Researcher: How does a small helical protein hold a surface that is greasy in one place and acidic in the next? The target is a cysteine dioxygenase family protein from Pseudomonadota. The chosen site mixes nonpolar side chains with several acids and some exposed backbone, so a binder has to satisfy both characters at once.
The target's sequence: MSDQDYDLAQYVEDLRTITSEETDNKVILQRVSPLAKKFAASPGLIKDEYYACNVEQGYSLHLLHEDEDHGNAVFVIAWLPDHGTQAHNHKTWGVVVGMEGQEWETWWQRKDDGSTPGFAELELQTEHAVDPGQTSCVMPEDIHTVWNKTDAVSLSLHTYGKHINFTGRTEFDIAAKTEKTYVLAIE
The 63-residue minibinder that serves as the first lead: MRSRLFFDEDDERVLRALRRRYRELLASADANTEEGRRAARRYRYIIRHYEEQLEERFRRRNQ

Predicted structure:
Amino acid sequence: MSDQDYDLAQYVEDLRTITSEETDNKVILQRVSPLAKKFAASPGLIKDEYYACNVEQGYSLHLLHEDEDHGNAVFVIAWLPDHGTQAHNHKTWGVVVGMEGQEWETWWQRKDDGSTPGFAELELQTEHAVDPGQTSCVMPEDIHTVWNKTDAVSLSLHTYGKHINFTGRTEFDIAAKTEKTYVLAIE
Amino acid sequence: MRSRLFFDEDDERVLRALRRRYRELLASADANTEEGRRAARRYRYIIRHYEEQLEERFRRRNQ
């Protein structure tokens, strides 16, 4: 089987196989990451419509696949220049692969004990670039920010154990020290 | 002139960046390759799509 034939259907089947065999998220991420990287490089994956960015959000999620019950979801995300997310978690495992342009990823550590509803205090932990072909993996409670610091639209492939609007994930306002439920418009 | 009020400073900054990138793609050594033509076409689409959303926002706010 040539690399030029590794398509969405094959990637989804591999996702289903891995997640049926594994319950440990770290093992899932170890097995999915190289396949996500392979799929992200597939000729013909990128469609012109994936470059459509939501002006209200500053980025757009283009759903490529979602299993029944909202499981195993695959998106392409397009990011406008100088736009990105607030700090957030996913409440599921995830693999991000850079496809075009550069994204900047910042990792945050929670410093409060979680006992005060709506309150959260975060501390910067590390940050790095995500270039095309590079991967970044998240565990369910990992908190990160993604930002396109460049003057061009960037694209990345995102794979999650569940469609992120259905995980109960949260976003954080660093300056205000708040936490709230996080859902997005999907294209 | 009221149609031009749907652009704010952030919108103008984003459009300026997108249009600059488009001009760079058209001027690049790759402009006449299939890859270069595809990249330029994508940026023409990005810019048009952005402008259409701004026009739609303006219409909604003025109904």
């Amino acid at each position: 089987m040539s690399d030029q034939d590794y398509d969405l259907a094959q990637y989804v089947e591999d996702l289903r196989t891995i997640t049926s065999e594994e319950t440990d998220n770290k093992v899932i991420l170890q097995r999915v990451s190289p396949l996500a990287k392979k799929f992200a490089a597939s000729p013909g994956l990128i469609k012109d419509e994936y470059y459509a960015c939501n002006v209200e959000q500053g980025y757009s999620l283009h759903l490529l696949h979602e299993d029944e019950d909202h499981g195993n979801a695959v998106f392409v995300i397009a990011w406008l220049p100088d736009h990105g997310t607030q700090a957030h978690n996913h409440k599921t495992w995830g693999v991000v692969v850079g496809m075009e342009g550069q994204e900047w990823e910042t990792w945050w550590q929670r410093k409060d004990d979680g006992s005060t509803p709506g309150f959260a205090e975060l501390e910067l932990q590390t940050e790095h670039a995500v270039d095309p072909g590079q991967t970044s993996c998240v565990m369910p409670e990992d908190i990160h920010t993604v930002w396109n610091k460049t003057d061009a639209v960037s694209l990345s492939l995102h794979t999650y154990g569940k469609h992120i609007n259905f995980t109960g994930r949260t976003e954080f306002d660093i300056a205000a020290k708040t936490e709230k439920t996080y859902v997005l418009a999907i294209e | 002139m009221r149609s031009r009020l749907f652009f704010d400073e952030d919108d103008e900054r984003v459009l300026r960046a997108l249009r600059r990138r488009y001009r760079e793609l058209l001027a690049s050594a790759d402009a006449n390759t299939e890859e270069g033509r595809r990249a330029a076409r994508r940026y023409r689409y990005i810019i048009r799509h952005y402008e259409e959303q701004l026009e739609e926002r303006f219409r909604r706010r003025n109904q």

Modeller: The structures and the binding outcomes discussed here are all computed, and none has been measured. In the starting model, two binder helices lie on the site. Helix 1 meets target Leu80, Pro81, Asp82, His83, Asp151 and Ala152. Helix 2 covers the stretch from Ile46 to Glu56, plus Val153. Binder arginines face the acids, while Tyr45, Ile46 and Tyr50 cover nonpolar ground.

Researcher: Start with Tyr50 on helix 2, which packs against target Val55 and Leu80. What does the Y50F mutation do?

Modeller: The mutant is predicted to bind better than the starting design, and it becomes the current lead. Phe50 keeps both contacts, Val55 and Leu80. The likely benefit is that an aromatic ring without a hydroxyl suits two nonpolar neighbours better.

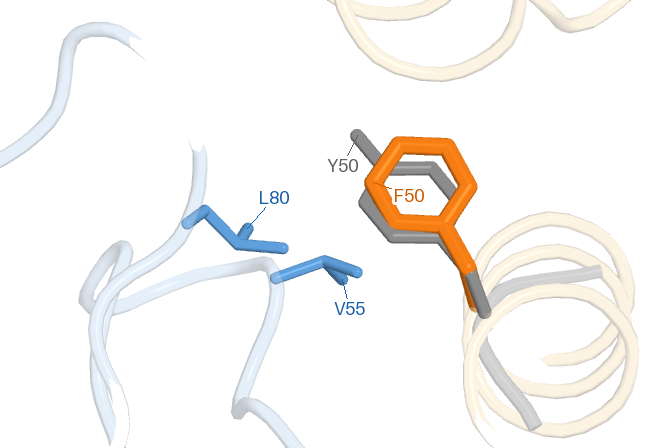
Close-up of Y50F with target Val55 and Leu80: the old side chain is gray, the new one orange and the target's residues blue. In every panel, a dashed line is a polar contact in that particular model; the text follows the consensus of the predictions, so the two can differ.

Researcher: Arg21 on helix 1 has no steady contact with the target in this lead. What happens with R21K?

Modeller: Predicted binding is about the same, so the current lead stays. Lys21 now packs on target Ala152, but that brings no visible gain. Perhaps the swap matters little because both side chains are long and positively charged.

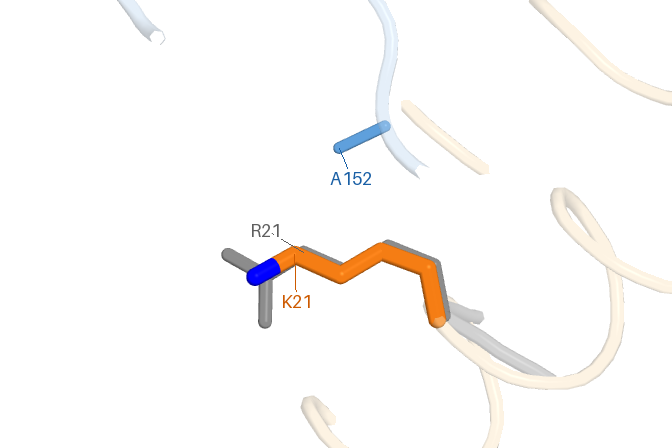
Close-up of R21K with target Ala152.

Researcher: The next mutant carries two mutations, R13H on helix 1 and R42Y on helix 2. Arg13 forms a salt bridge with target Asp82. Arg42 forms one with Asp48, and also hydrogen-bonds to Tyr51 and to the backbone of the target's Ile46.

Modeller: This one is predicted to bind far worse, and it is set aside. The model can't place it reliably on the target, so its new contacts can't be read. Both mutations remove an arginine that faces an acid, which may explain the loss, but this mutant can't say which one matters more.

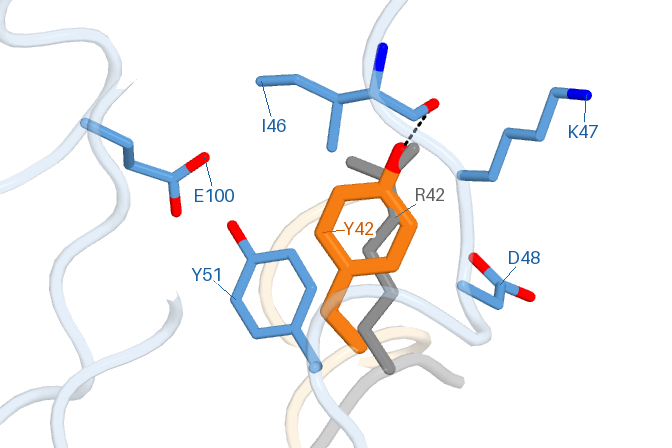
Close-up of R42Y with target Ile46, Lys47, Asp48, Tyr51 and Glu100.

Researcher: Asp10 on helix 1 hydrogen-bonds to target His83. Does D10P keep anything there?

Modeller: No, and the mutant is predicted to bind worse than the current lead, which remains in place. Pro10 makes no steady contact with the target. Proline's side chain can't form a hydrogen bond, so losing the link to His83 is the probable cause.

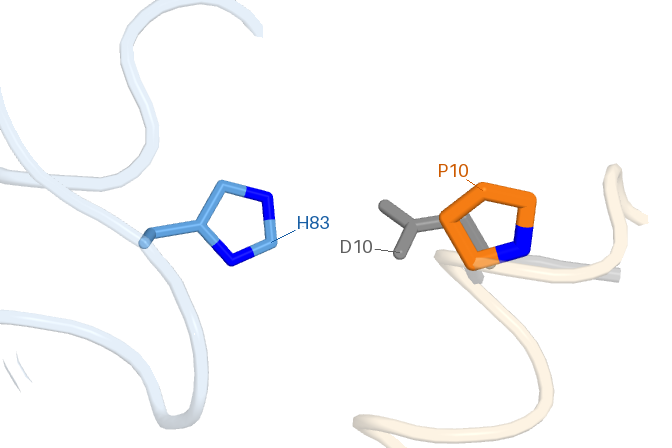
Close-up of D10P with target His83.

Researcher: Arg38 on helix 2 isn't in steady contact with the target, though acidic Asp48 is on that side. What about R38H?

Modeller: It comes out level with the current lead in predicted binding, so nothing is carried forward. His38 gains a hydrogen bond to Asp48, yet Arg41 loses its salt bridge to that same residue, and Arg42 loses its packing there and its hydrogen bond to the backbone of target Ile46. The new contact seems to be paid for by the old ones.

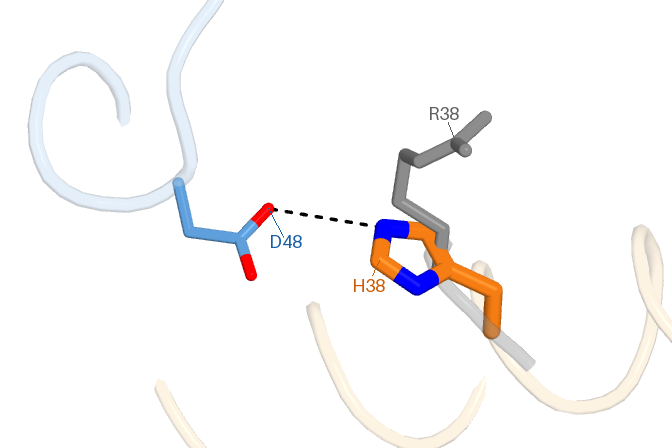
Close-up of R38H with target Asp48.

Researcher: Another pair: V14P on helix 1 and Y45N on helix 2. Val14 only grazes Leu80, Pro81 and His83, while Tyr45 packs on Glu49 and Ala52.

Modeller: The pair is predicted to bind far worse, and the current lead is unchanged. Pro14 packs on His83, but Asn45 has no steady contact with the target, and Arg41 loses its salt bridge to Asp48. Proline tends to disturb a helix and asparagine is smaller than tyrosine, so either mutation could be responsible; the two aren't separated here.

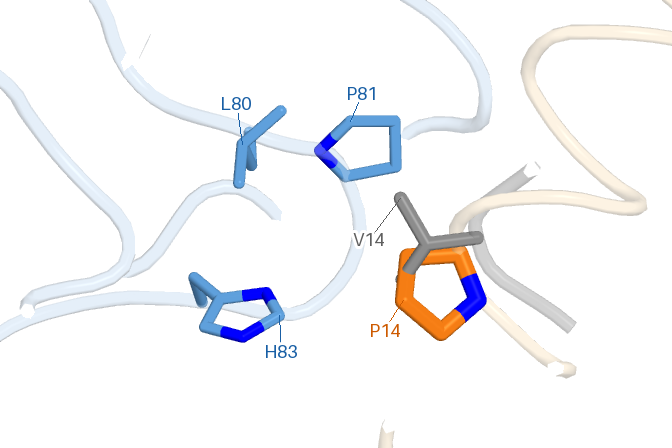
Close-up of V14P with target Leu80, Pro81 and His83.

Researcher: Then take Arg42 by itself, with R42A. Its partners are still Asp48, Tyr51 and the backbone of target Ile46.

Modeller: That single mutation is predicted to bind far worse, so Arg42 stays in the current lead. No dependable placement of the mutant emerges. Alanine has neither the charge nor the length to replace those contacts, which is the likely reason. It also shows that losing Arg42 is enough for a large predicted drop.

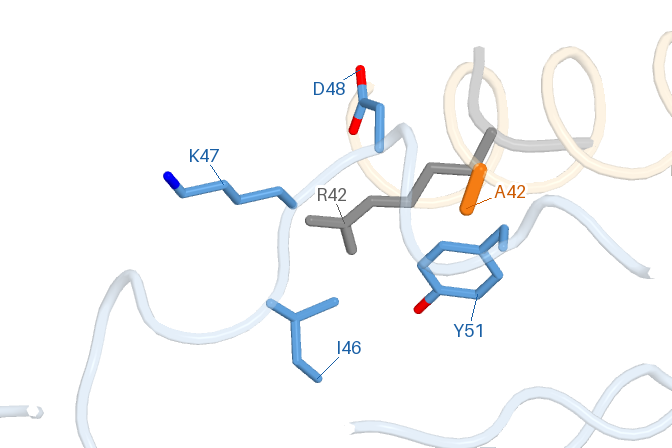
Close-up of R42A, laid onto the earlier design's pose, with target Ile46, Lys47, Asp48 and Tyr51.

Researcher: Leu54, near the end of helix 2, makes only slight contact with target Val55. Is L54M a neutral swap?

Modeller: It isn't: the mutant is predicted to bind worse, and the current lead holds. Met54 has no steady contact with the target. Losing so light a touch is a thin explanation, and the contacts offer no better one.

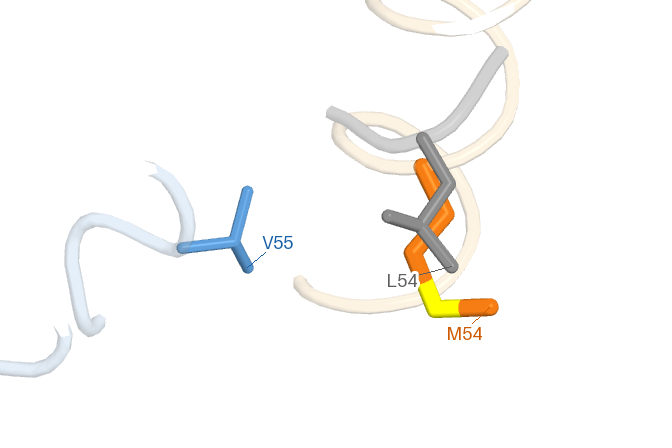
Close-up of L54M with target Val55.

Researcher: Now two neighbouring mutations on helix 2, Y45F and H49N. Tyr45 packs on Glu49 and Ala52, and His49 packs on Ala52.

Modeller: Together they are predicted to bind better, and both go into the new current lead. Phe45 keeps Glu49 and Ala52 and adds packing on Tyr51, while Asn49 still packs on Ala52. The added aromatic contact may help, but the mutations were made together, so the credit can't be divided.

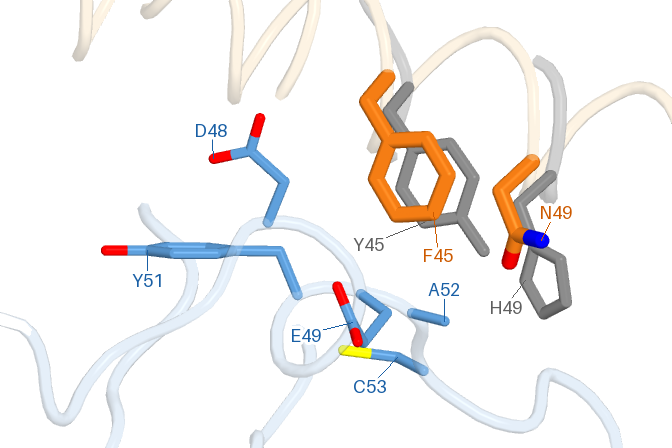
Close-up of Y45F and H49N with target Asp48, Glu49, Tyr51, Ala52 and Cys53.

Researcher: In this lead Arg21 packs on Ala152, and Gln53 on helix 2 hydrogen-bonds to the backbone of target Cys53 and Val55. The next mutant carries R21E and Q53R.

Modeller: It is predicted to bind far worse and is dropped. Again there is no trustworthy pose, so the fate of each contact is unknown. Glu21 brings negative charge to a site that already has many acids, and Arg53 replaces a side chain that was serving the backbone. Either could hurt, and the pair doesn't tell them apart.

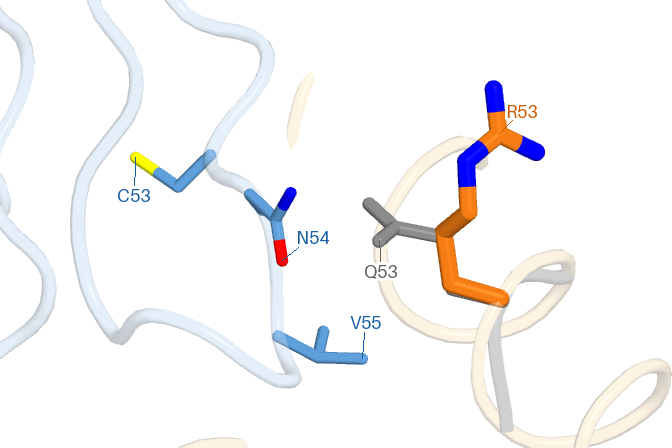
Close-up of Q53R, laid onto the earlier design's pose, with target Cys53, Asn54 and Val55.

Researcher: What does R21A show at that first position alone?

Modeller: R21A is predicted to bind worse, though not drastically, and Arg21 is kept. Ala21 still packs on Ala152, so the listed contact doesn't account for the drop. The missing positive charge, with target Asp151 nearby, is a plausible reason, and it agrees with lysine having been tolerated in an earlier lead.

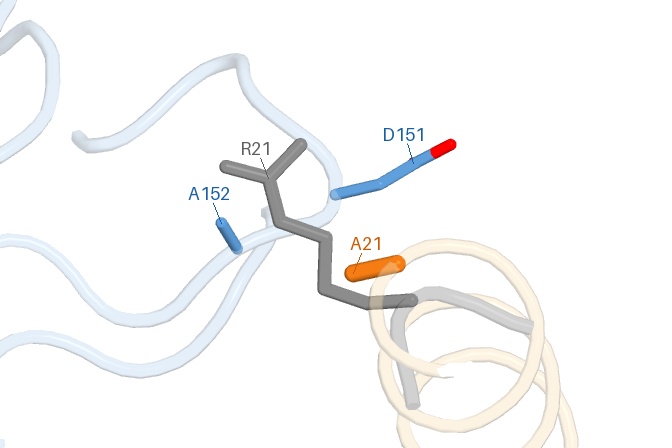
Close-up of R21A with target Asp151 and Ala152.

Researcher: Tyr43 on helix 2 hydrogen-bonds to the backbone of target Val153. Can a purely nonpolar side chain take over, as in Y43I?

Modeller: The prediction is far worse binding, and the current lead stands. Ile43 makes no steady contact with the target, and Ala17 on helix 1 loses its packing on Pro81. Isoleucine can't make the side-chain hydrogen bond that tyrosine made, which probably contributes.

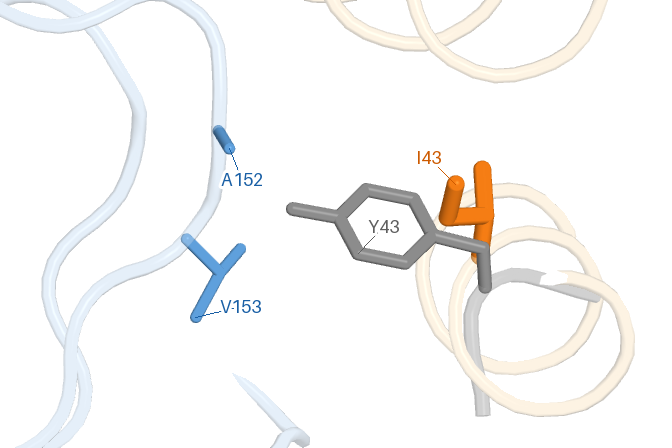
Close-up of Y43I with target Ala152 and Val153.

Researcher: Binder Ile46 packs on target Tyr51 and Val153. What if it turns polar, with I46Q?

Modeller: Predicted binding hardly moves, so the mutation isn't adopted. Gln46 still packs on both residues. Around it, Arg21 gains a salt bridge to Asp151, while Arg42 loses its hydrogen bond to Tyr51 and Tyr43 loses the one to Val153's backbone. Those gains and losses may roughly cancel.

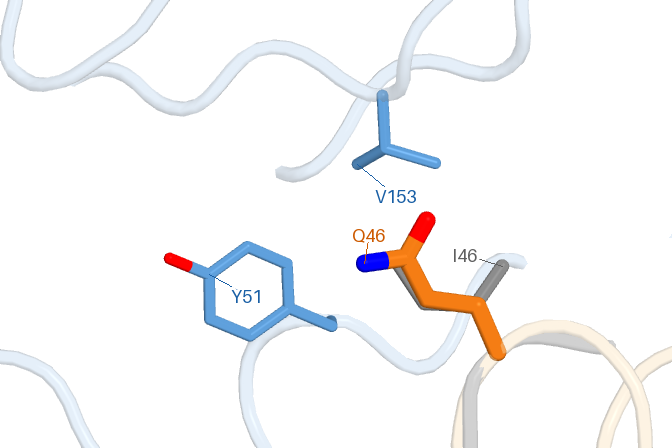
Close-up of I46Q with target Tyr51 and Val153.

Researcher: Back to Gln53, this time alone: Q53L. Leucine is similar in size and could still suit Val55.

Modeller: Even so, Q53L is predicted to bind far worse, and Gln53 remains. The mutant has no reliable pose. Leucine's side chain can't hydrogen-bond to the backbone of Cys53 and Val55, which fits the large loss.

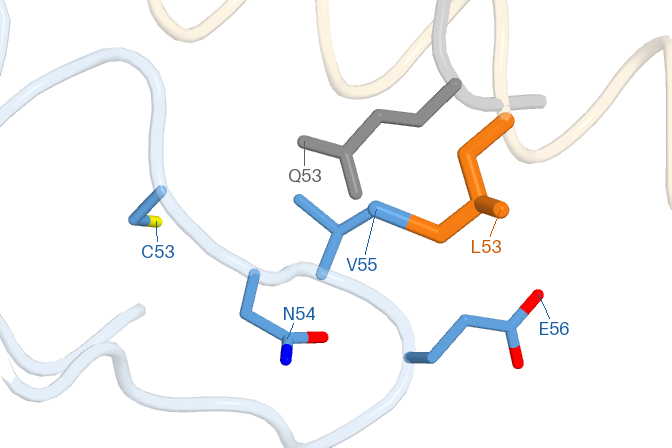
Close-up of Q53L with target Cys53, Asn54, Val55 and Glu56.

Researcher: At binder position 46, what does the subtler I46L do?

Modeller: I46L is predicted to bind better, and it becomes the current lead. Leu46 keeps Tyr51 and Val153 and adds packing on target Cys53. Tyr43 also packs on Val153 now, although Arg42 gives up its hydrogen bond to Tyr51. Leucine's different branching probably lets it reach more of this nonpolar patch.

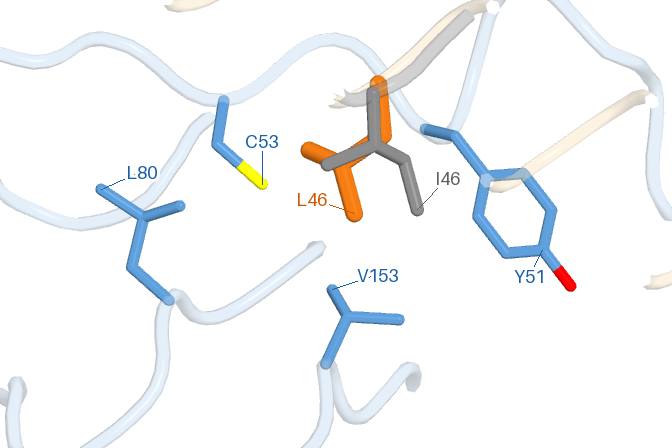
Close-up of I46L with target Tyr51, Cys53, Leu80 and Val153.

Researcher: Phe50 sits on Val55 and Leu80. Could F50R work there, given how many arginines the binder already uses?

Modeller: F50R is predicted to bind far worse, so the phenylalanine stays. The mutant can't be placed with confidence. A charged side chain is a poor match for two nonpolar residues, the likeliest reason for the loss.

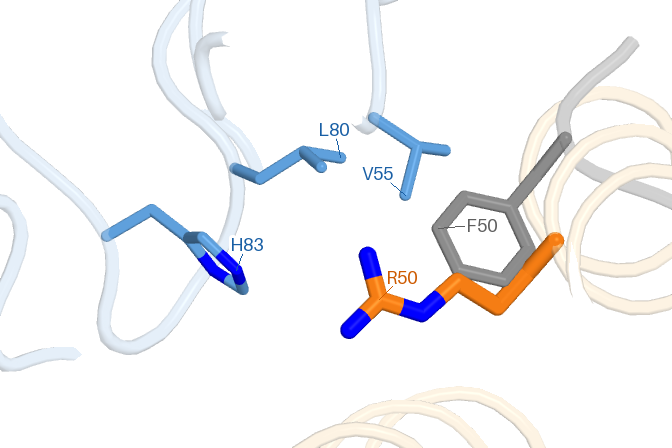
Close-up of F50R with target Val55, Leu80 and His83.

Researcher: And Y43A, now that Tyr43 both packs on Val153 and hydrogen-bonds to its backbone?

Modeller: Far worse predicted binding once more, with no dependable pose, and the current lead is kept. Alanine is too small to replace the ring and has no hydroxyl, so both contacts are probably lost.

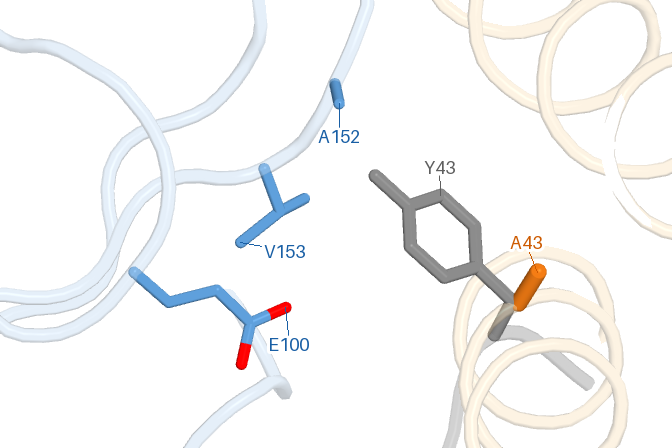
Close-up of Y43A with target Glu100, Ala152 and Val153.

Researcher: Leu18 on helix 1 packs on target Pro81. Does L18M preserve that?

Modeller: The packing survives, but the mutant is predicted to bind far worse and isn't carried forward. Tyr43 loses its packing on Val153, while Arg57 gains packing on Glu56. Those shifts don't explain so large a drop.

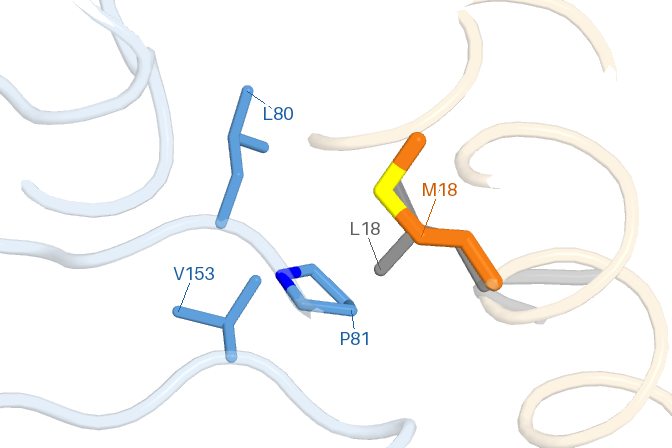
Close-up of L18M with target Leu80, Pro81 and Val153.

Researcher: Which design stands as the overall best, then?

Modeller: The one carrying Y50F, Y45F, H49N and I46L. It is predicted to bind far better than the starting design.
Its sequence: MRSRLFFDEDDERVLRALRRRYRELLASADANTEEGRRAARRYRFLIRNFEEQLEERFRRRNQ

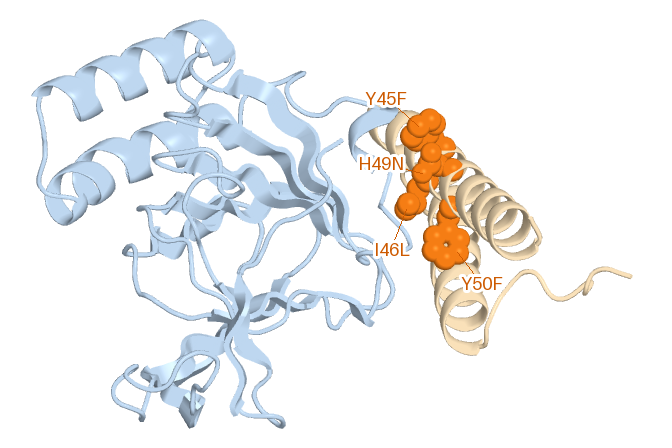
The whole final complex, with the target pale blue, the binder pale orange and the side chains that differ from the start shown as orange spheres.

Researcher: What does this target want from a binder?

Modeller: The predictions favor a nonpolar core on helix 2, framed by well-placed polar groups. Position 50 wants an aromatic, nonpolar side chain over Val55 and Leu80: phenylalanine surpasses tyrosine, and arginine fails. Position 46 favors leucine, with isoleucine and glutamine roughly level behind it. Phenylalanine at 45 and asparagine at 49 work as a pair, but their separate shares are unknown.

Researcher: And the polar positions?

Modeller: Keep Arg42 for Asp48, Gln53 for the backbone of Cys53 and Val55, and Tyr43 for Val153. Every replacement tried at these three is predicted to do far worse, though R42Y and Q53R each came with a second mutation. Position 21 favors a long positive side chain; alanine is worse, and glutamate is suspect but was tested only in a pair. Asp10 is worth keeping for His83.

Researcher: What should be avoided?

Modeller: Avoid proline at position 10, and be wary of it at 14, where it was tested only alongside Y45N. Methionine is disfavored at 18 and 54, for reasons the contacts leave unclear. More broadly, a contact that survives a mutation, or a new one that appears, doesn't guarantee better predicted binding: L18M keeps its packing and R38H gains a hydrogen bond, yet neither improves on its lead.